The starting design is a nanobody (VHH) modelled against a Streptococcus type VII secretion protein, possibly just one domain of it.

Target sequence: MKIITVGIKWREQIYDLKLPTQVSFKRVKELICESFSMMNQELPSHFDLQVTNKSIVFYDDDQIADFPLGNGDQLEIVGRKK

Starting nanobody: QVQLQESGGGLVQAGGSLRLSCAASGRTFSINLVGWFRQAPGKEREFVAAIFLRLGVTNYADSVKGRFTISRDNAKNTVYLQMNSLKPEDTAVYYCAASGIFPRGDDFDYWGQGTQVTVSS

This is the structural model for those sequences.
């Protein structure tokens, strides 16, 4: 079992988020959207996550556990153009 | 702003079963993760099981896999730990802990007072 804490960066703010590593990228995006909605913050309707200092691109079906992510890593929300 | 209260502990013979309950009150809608930890005398607190409430994902320590099951009852804001095939080594104070959606740091934000589980041989 692995639970990690990552930083989610949006508009110059960093929010800690605990994640299981056995979860798809799609489910992580859904959790992020729900979490920001609870804080009354709007996110882009379409966005990617960009891992700081690592060349990682996530697709919806990717499993987080398949990537070199760990505690303290930072993921930035980057809006996509339409 | 969240309060956690454990119940269901007690004395049980090896091979027996107990179900622990963790009732949450207060601002419970902000909770993302609920976990159970245990601490035996003279030992460090150790992870037992966790459930991510929104994701529905469960995690278990290797020492309890196949014997313990964590579950939830959303209607009662309660998380359960079903403990089967108990061993003397499971004797400990069991703590419920919860983490908000955006916790501060690596630790869990809220802790209960603990409930004693004693497994006799």
């Amino acid at each position: 079992m692995k639970i990690i804490t990552v930083g989610i960066k949006w508009r110059e703010q960093i929010y800690d988020l605990k994640l299981p590593t056995q979860v798809s990228f799609k489910r992580v995006k859904e959790l992020i959207c729900e979490s920001f909605s609870m804080m009354n913050q709007e996110l882009p309707s379409h966005f990617d996550l960009q891992v700081t200092n690592k060349s990682i691109v996530f697709y919806d079906d990717d499993q987080i556990a398949d990537f070199p992510l760990g505690n303290g890593d930072q993921l930035e929300i980057v809006g996509r153009k339409k | 702003q969240v309060q956690l209260q454990e119940s269901g502990g007690g004395l049980v013979q090896a091979g027996g079963s107990l179900r622990l309950s963790c009732a949450a009150s207060g601002r419970t809608f902000s909770i993302n993760l609920v976990g159970w930890f245990r601490q035996a005398p003279g030992k460090e607190r150790e992870f037992v099981a966790a459930i991510f409430l929104r994701l529905g994902v469960t995690n278990y320590a290797d020492s309890v896999k196949g014997r313990f099951t964590i579950s939830r009852d959303n209607a009662k804001n309660t998380v359960y730990l079903q403990m089967n095939s108990l061993k003397p080594e499971d004797t400990a104070v069991y703590y419920c802990a919860a983490s908000g959606i955006f916790p501060r740091g690596d630790d869990f934000d809220y802790w209960g007072q603990g409930t004693q589980v004693t497994v006799s041989s």

Numbering runs sequentially along each chain, not by an antibody scheme. The structures and every effect on binding described here come from calculation, with nothing measured in the lab.

The nanobody covers a patch where the target's strands (Ile3, and Tyr15 to Pro20) meet a helical surface (Arg27 to Met39). In CDR2, Phe52 lies on the strands, while Arg54 and Leu55 reach the helical side. In CDR3, Phe102 spans both, touching the target's Tyr15, Leu17, Ser35, Phe36 and Met39, and several nearby binder residues gather around the target's Lys18. CDR1 adds Phe29 against the target's Met38 and Leu33 against its Ile3 and Lys18.

Each round edits the parent, meaning the best design so far, and is compared with it.

## Round 1

Leu55Phe + Ser99Asp gives a poorer predicted binder. In CDR2, Leu55 packs against the target's Pro20, Arg27 and Leu31 and makes a backbone hydrogen bond to Arg27. Phenylalanine extends the packing to Leu19 and Val23 but loses that bond, perhaps because the larger ring shifts the loop. In CDR3, Asp99 adds a salt bridge to the target's Lys18, while the binder's Leu33 loses Ile3. The added contacts do not pay off as a package, and the parent stays.

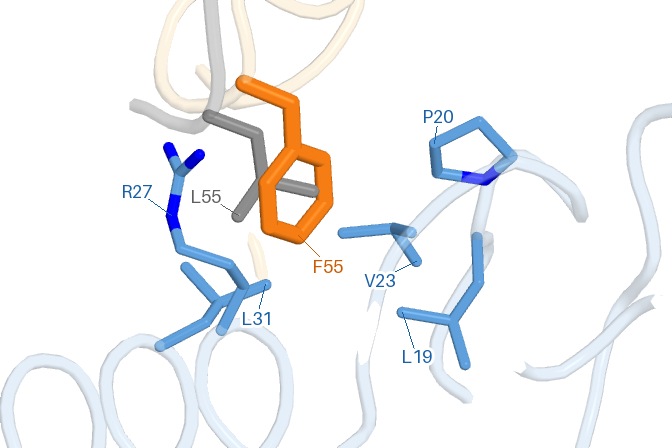
Leu55Phe beside the target's Pro20, Val23, Arg27 and Leu31, with the old side chain gray, the new one orange and target residues blue. The close-ups each come from a single predicted structure, whose polar contacts are dashed; a bond that most other predictions lack is treated as absent in the text.

## Round 2

With Arg54Ile + Ser99Asp, the modelled interface improves. Ile54 keeps the arginine's packing on the target's Leu31 and Met38 and adds Glu34, and a compact hydrophobic side chain plausibly suits that leucine and methionine. Asp99 again pairs with the positive charge of Lys18, where serine only packed. The binder's Leu33 loses Ile3 and its Pro103 loses Lys18.

Both edits are carried forward, though the credit cannot be divided. Since Asp99 appears in both rounds, Phe55 looks like the likelier liability in round 1.

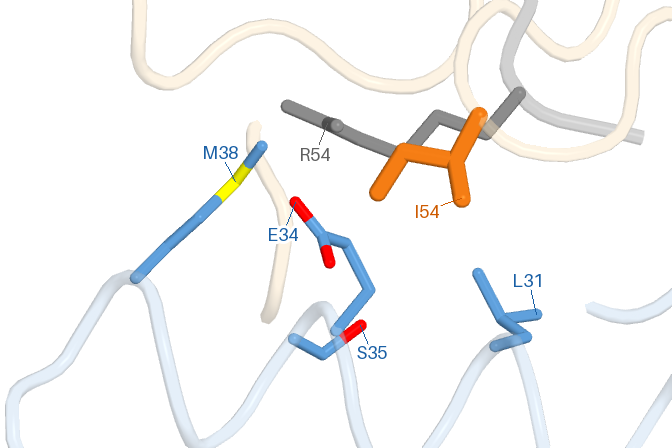
Arg54Ile with the target's Leu31, Glu34, Ser35 and Met38.

## Round 3

Ile54Thr + Asp99Val is strongly disfavored by the calculation. The variant has no reliable docked arrangement, so its contacts cannot be read. Threonine offers less hydrophobic surface to the target's Leu31 and Met38, and valine cannot form the salt bridge to Lys18. Either loss could matter, and neither edit is kept.

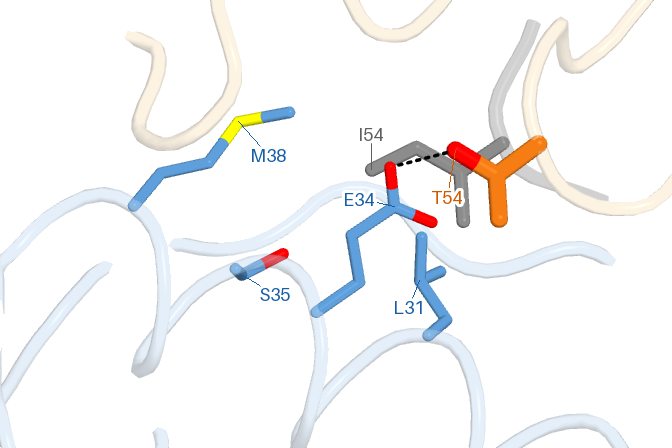
Ile54Thr near the target's Leu31, Glu34, Ser35 and Met38.

## Round 4

For Asn32Asp + Ile54Pro, computed binding goes down sharply, and the model cannot place the nanobody with confidence. In the parent, Asn32 of CDR1 only grazes the target's Leu31, whereas Ile54 packs on the helical surface. Proline would change that packing and constrain the CDR2 backbone, making it the more obvious suspect, though this pair does not prove it. The parent is unchanged.

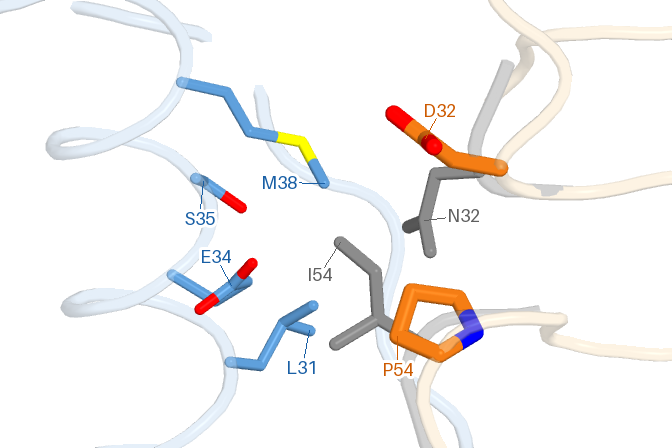
Asn32Asp + Ile54Pro laid onto the earlier design's pose, by the target's Leu31, Glu34, Ser35 and Met38.

## Round 5

Gly105Val + Asp107Ser makes a much poorer predicted binder, with no dependable pose. Both positions are in CDR3 near the target's Lys18. In this parent, Gly105 forms a backbone hydrogen bond to the lysine and Asp107 brushes it. Valine may restrict the loop's shape, and serine removes a negative charge near a positive one. Both edits are dropped.

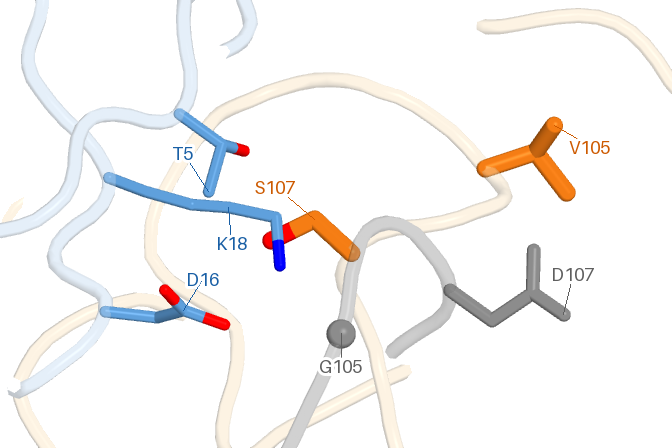
Gly105Val + Asp107Ser overlaid on the earlier design's pose, with the target's Thr5, Asp16 and Lys18.

## Round 6

After Asn59Thr + Gly105Pro, the modelled interface deteriorates badly and the docking is again uncertain. The parent's Asn59, in CDR2, rests on the target's Ile3. Proline at 105 has no backbone NH and little freedom to turn, which could disturb the loop's approach to Lys18. The threonine's share is unknown, and the parent stays.

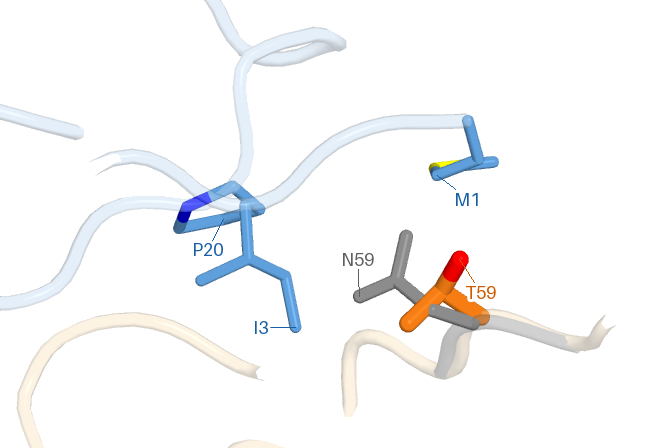
Asn59Thr placed on the earlier design's pose, beside the target's Met1, Ile3 and Pro20.

## Round 7

Ser30Asn + Ile101Val is favored by the calculation. Ser30 in CDR1 has no consistent contact, but the longer asparagine reaches the target's Met39. In CDR3, Val101 keeps the contact with Ser35 and trades Met38 for Met39, while the neighboring Phe102 loses the target's Leu17. Two loops now meet on Met39, which may explain the gain. The pair goes into the parent.

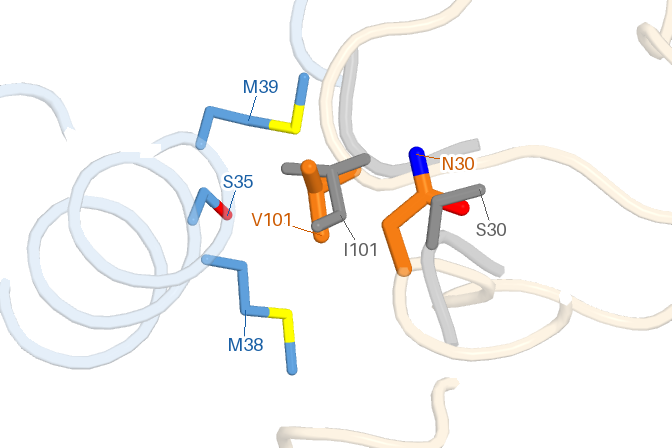
Ser30Asn + Ile101Val with the target's Ser35, Met38 and Met39.

## Round 8

Computed binding goes down with Ile54Arg + Val101Ile, which restores two starting residues. Arg54 touches the target's Leu31 and Met38 and now forms a salt bridge with Glu34. Ile101 shifts back from Met39 to Met38. Exposed salt bridges often contribute little because water competes for both charges, and this one does not make up for whatever the two reversions cost. Ile54 and Val101 remain.

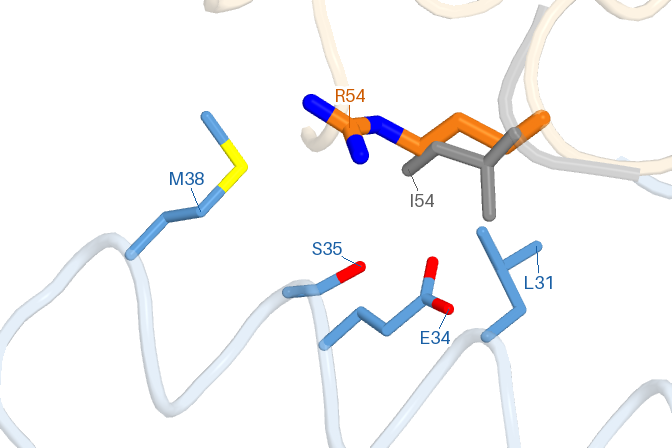
Ile54Arg against the target's Leu31, Glu34, Ser35 and Met38.

## Round 9

Pro103Ser + Gly105Ala leaves computed binding about level. In CDR3, Pro103 packs on the target's Asp16, and serine swaps that for a hydrogen bond to Lys18. Gly105 makes only marginal contact with Lys18 in this parent, as does the alanine. The binder's Val101 gains Met38 and its Phe102 regains Leu17. The gains and losses apparently cancel, so the parent is retained.

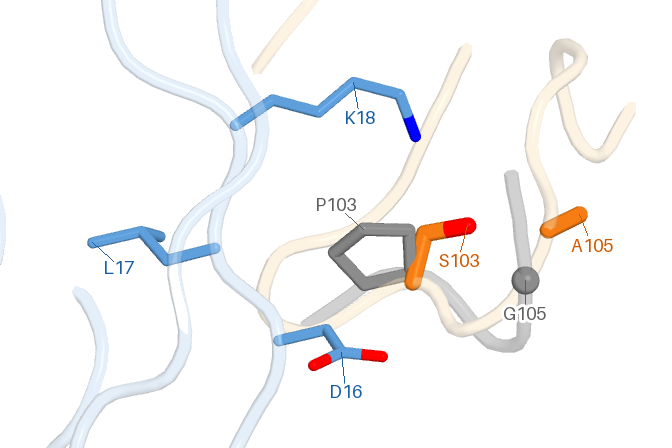
Pro103Ser + Gly105Ala alongside the target's Asp16, Leu17 and Lys18.

## Round 10

Ile54Arg + Gly105Asp is a poorer predicted binder. Arg54 again bridges to the target's Glu34, but Asp105 only skims Lys18 and forms no salt bridge. The binder's Val101 also loses Met39. As in round 8, an arginine at 54 accompanies a decline, which suggests isoleucine suits the site better, although a second edit clouds both comparisons. Neither edit is adopted.

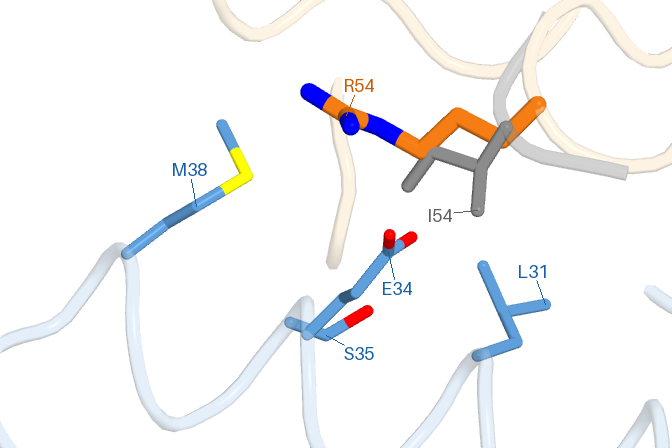
Ile54Arg with the target's Leu31, Glu34, Ser35 and Met38 around it.

## Round 11

Gly105Ala on its own sends computed binding far down, and no trustworthy pose emerges. The glycine hardly touches the target's Lys18, so direct contacts do not explain this. The same alanine is tolerated beside Ser103 in round 9, and Asp105 retains a pose in round 10. The effect may depend on loop shape and neighboring residues, or partly reflect uncertainty in the prediction. Gly105 stays.

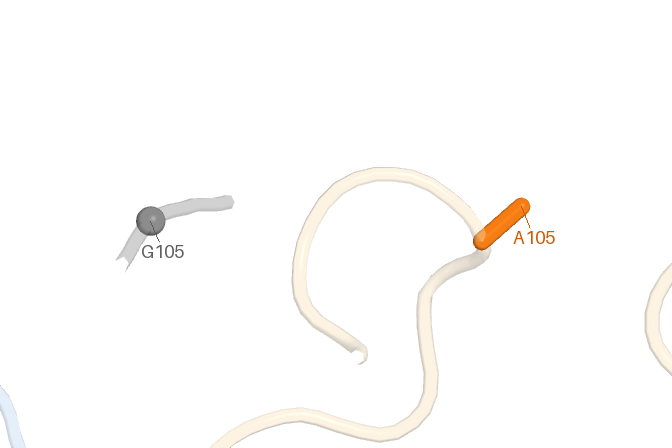
Gly105Ala laid onto the earlier design's pose, with no target residue close enough to be drawn.

## Round 12

With Asn32Asp alone, the modelled interface improves. Both side chains make only glancing contact with the target's Leu31, so the contacts offer no explanation. The new charge might influence CDR1's shape or the wider electrostatics. The result also points toward Pro54 as the problem in round 4, although the parent has changed since then. Asp32 is carried forward.

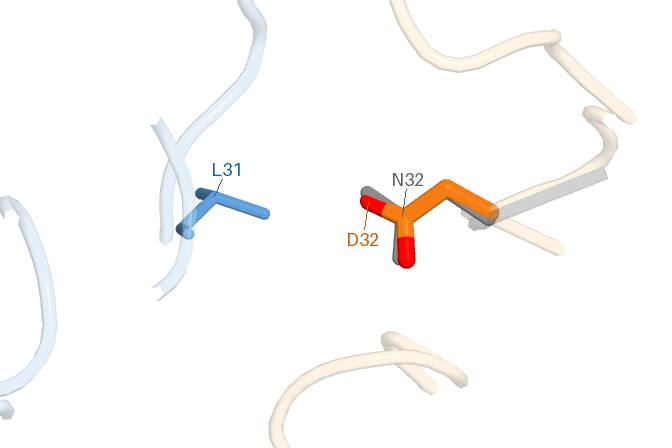
Asn32Asp near the target's Leu31.

## Round 13

The calculation heavily disfavors Asn30Met + Val101Tyr. Met30 makes no lasting contact, and Tyr101 touches the target's Ser35 and Met38 instead of Ser35 and Met39. Both positions thus let go of Met39, and the binder's Ile54 loses Met38 as well. Like isoleucine, the larger tyrosine ends up on Met38, suggesting that valine's small size helps it settle against Met39. The parent keeps Asn30 and Val101.

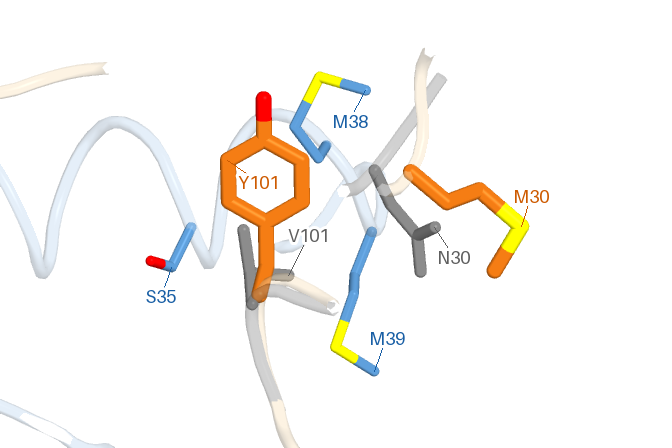
Asn30Met + Val101Tyr with the target's Ser35, Met38 and Met39.

## Round 14

Asn30Glu + Phe52Tyr yields a far poorer predicted binder that cannot be confidently docked. The parent's Phe52 packs on the target's Ile3, Lys18, Leu19 and Pro20, a largely nonpolar surface where an added hydroxyl may find neither room nor a partner. Glutamate meanwhile puts a charge at the position that touches Met39. Either could be responsible, and both are discarded.

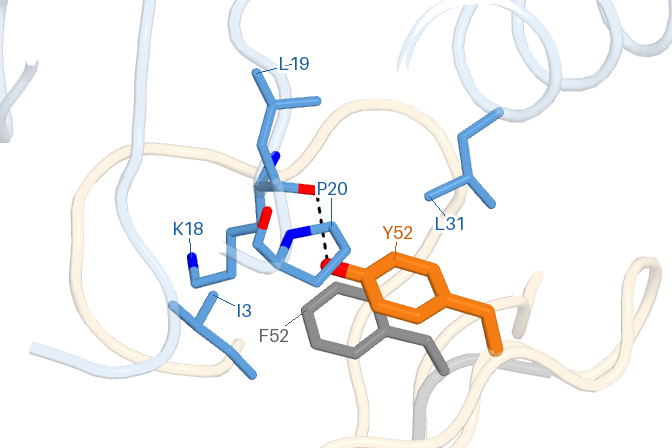
Phe52Tyr among the target's Ile3, Lys18, Leu19, Pro20 and Leu31.

## Round 15

The modelled interface deteriorates severely with Ile54Gln + Phe102Leu. Polar Gln54 keeps the target's Glu34 and Met38 but loses Leu31. Leu102 keeps Tyr15 and Met39 but misses Ser35 and Phe36, probably because it fills less space than the aromatic ring.

The disruption spreads, with the binder's Leu55 leaving the target's Pro20 and Arg27 for Glu30, and its Asn59 leaving Ile3. New contacts from the binder's Asp32 to Met38 and Phe52 to Leu31 do not compensate. The parent stands.

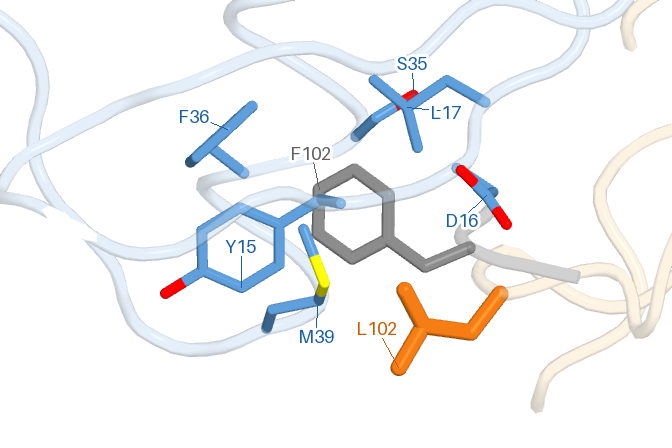
Phe102Leu surrounded by the target's Tyr15, Leu17, Ser35, Phe36 and Met39.

## Round 16

Under Leu33Met + Phe52Gly, computed binding goes down steeply and the pose becomes unreliable. Leu33 in CDR1 packs on the target's Lys18, and methionine is a fairly mild replacement. Glycine removes the whole ring that covers Ile3 and Lys18 to Pro20, so it is the likelier cause, though it is not tested alone. Neither edit is kept.

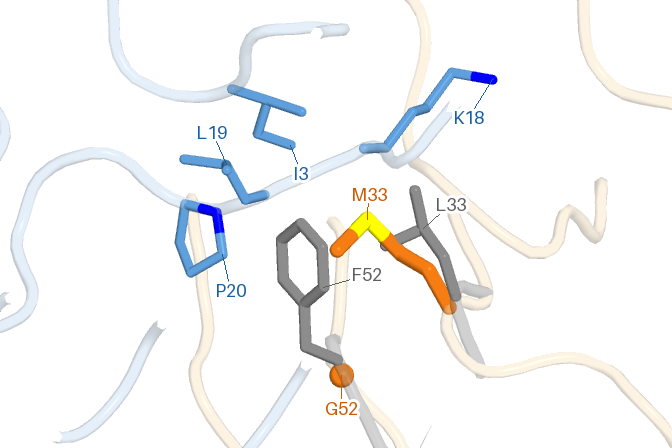
Leu33Met + Phe52Gly superimposed on the earlier design's pose, with the target's Ile3, Lys18, Leu19 and Pro20.

## Round 17

Phe29Tyr makes essentially no difference to computed binding. In this parent, Phe29 of CDR1 has only a faint contact with the target's Met38, and tyrosine behaves the same way. A position at the rim can presumably accommodate a hydroxyl without benefiting from it. Phe29 is retained.

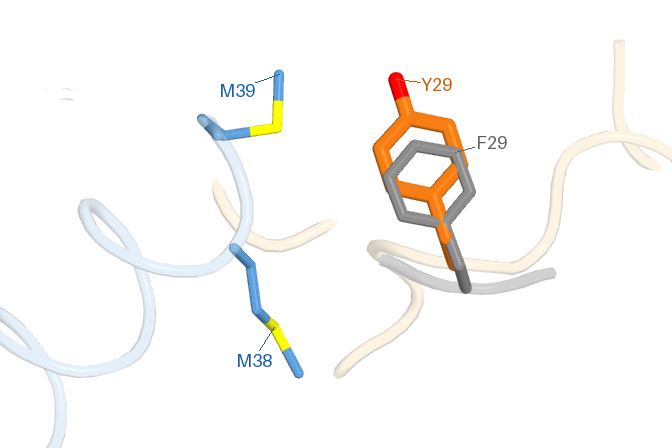
Phe29Tyr near the target's Met38 and Met39.

## The resulting design

The best design is the one from round 12, carrying Ser30Asn + Asn32Asp + Arg54Ile + Ser99Asp + Ile101Val. It is a far better predicted binder than the start, with moderate confidence in its modelled interface.

Final nanobody: QVQLQESGGGLVQAGGSLRLSCAASGRTFNIDLVGWFRQAPGKEREFVAAIFLILGVTNYADSVKGRFTISRDNAKNTVYLQMNSLKPEDTAVYYCAADGVFPRGDDFDYWGQGTQVTVSS

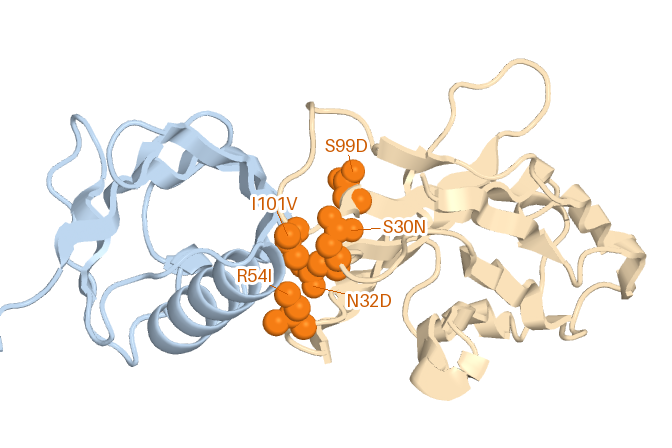
The whole final complex, with the target pale blue, the binder pale orange and side chains that differ from the start as orange spheres.

## What this target wants

The predictions favor hydrophobic coverage of both the strands and the helical surface. That means phenylalanine at binder position 52 over the target's Ile3 and Lys18 to Pro20, and another at 102 between Tyr15 and Phe36. Aliphatic residues suit the helical side, with Ile54 on the target's Leu31 and Met38, and Leu55 keeping its backbone hydrogen bond to Arg27.

Around that core, they favor the binder's Asp99 opposite the target's Lys18, and the modestly sized Asn30 and Val101 meeting on Met39. Asp32 is the only gain shown by a single edit, and its mechanism is unclear.

The calculations argue against polar, charged or proline residues at 54, larger side chains at 55 and 101, and replacing Phe52 or Phe102, though all these lessons come from paired edits. Gly105 is safest left alone, since no variant replacing it comes out ahead. An extra contact or salt bridge is no assurance of better predicted binding, especially when existing contacts are lost along the way.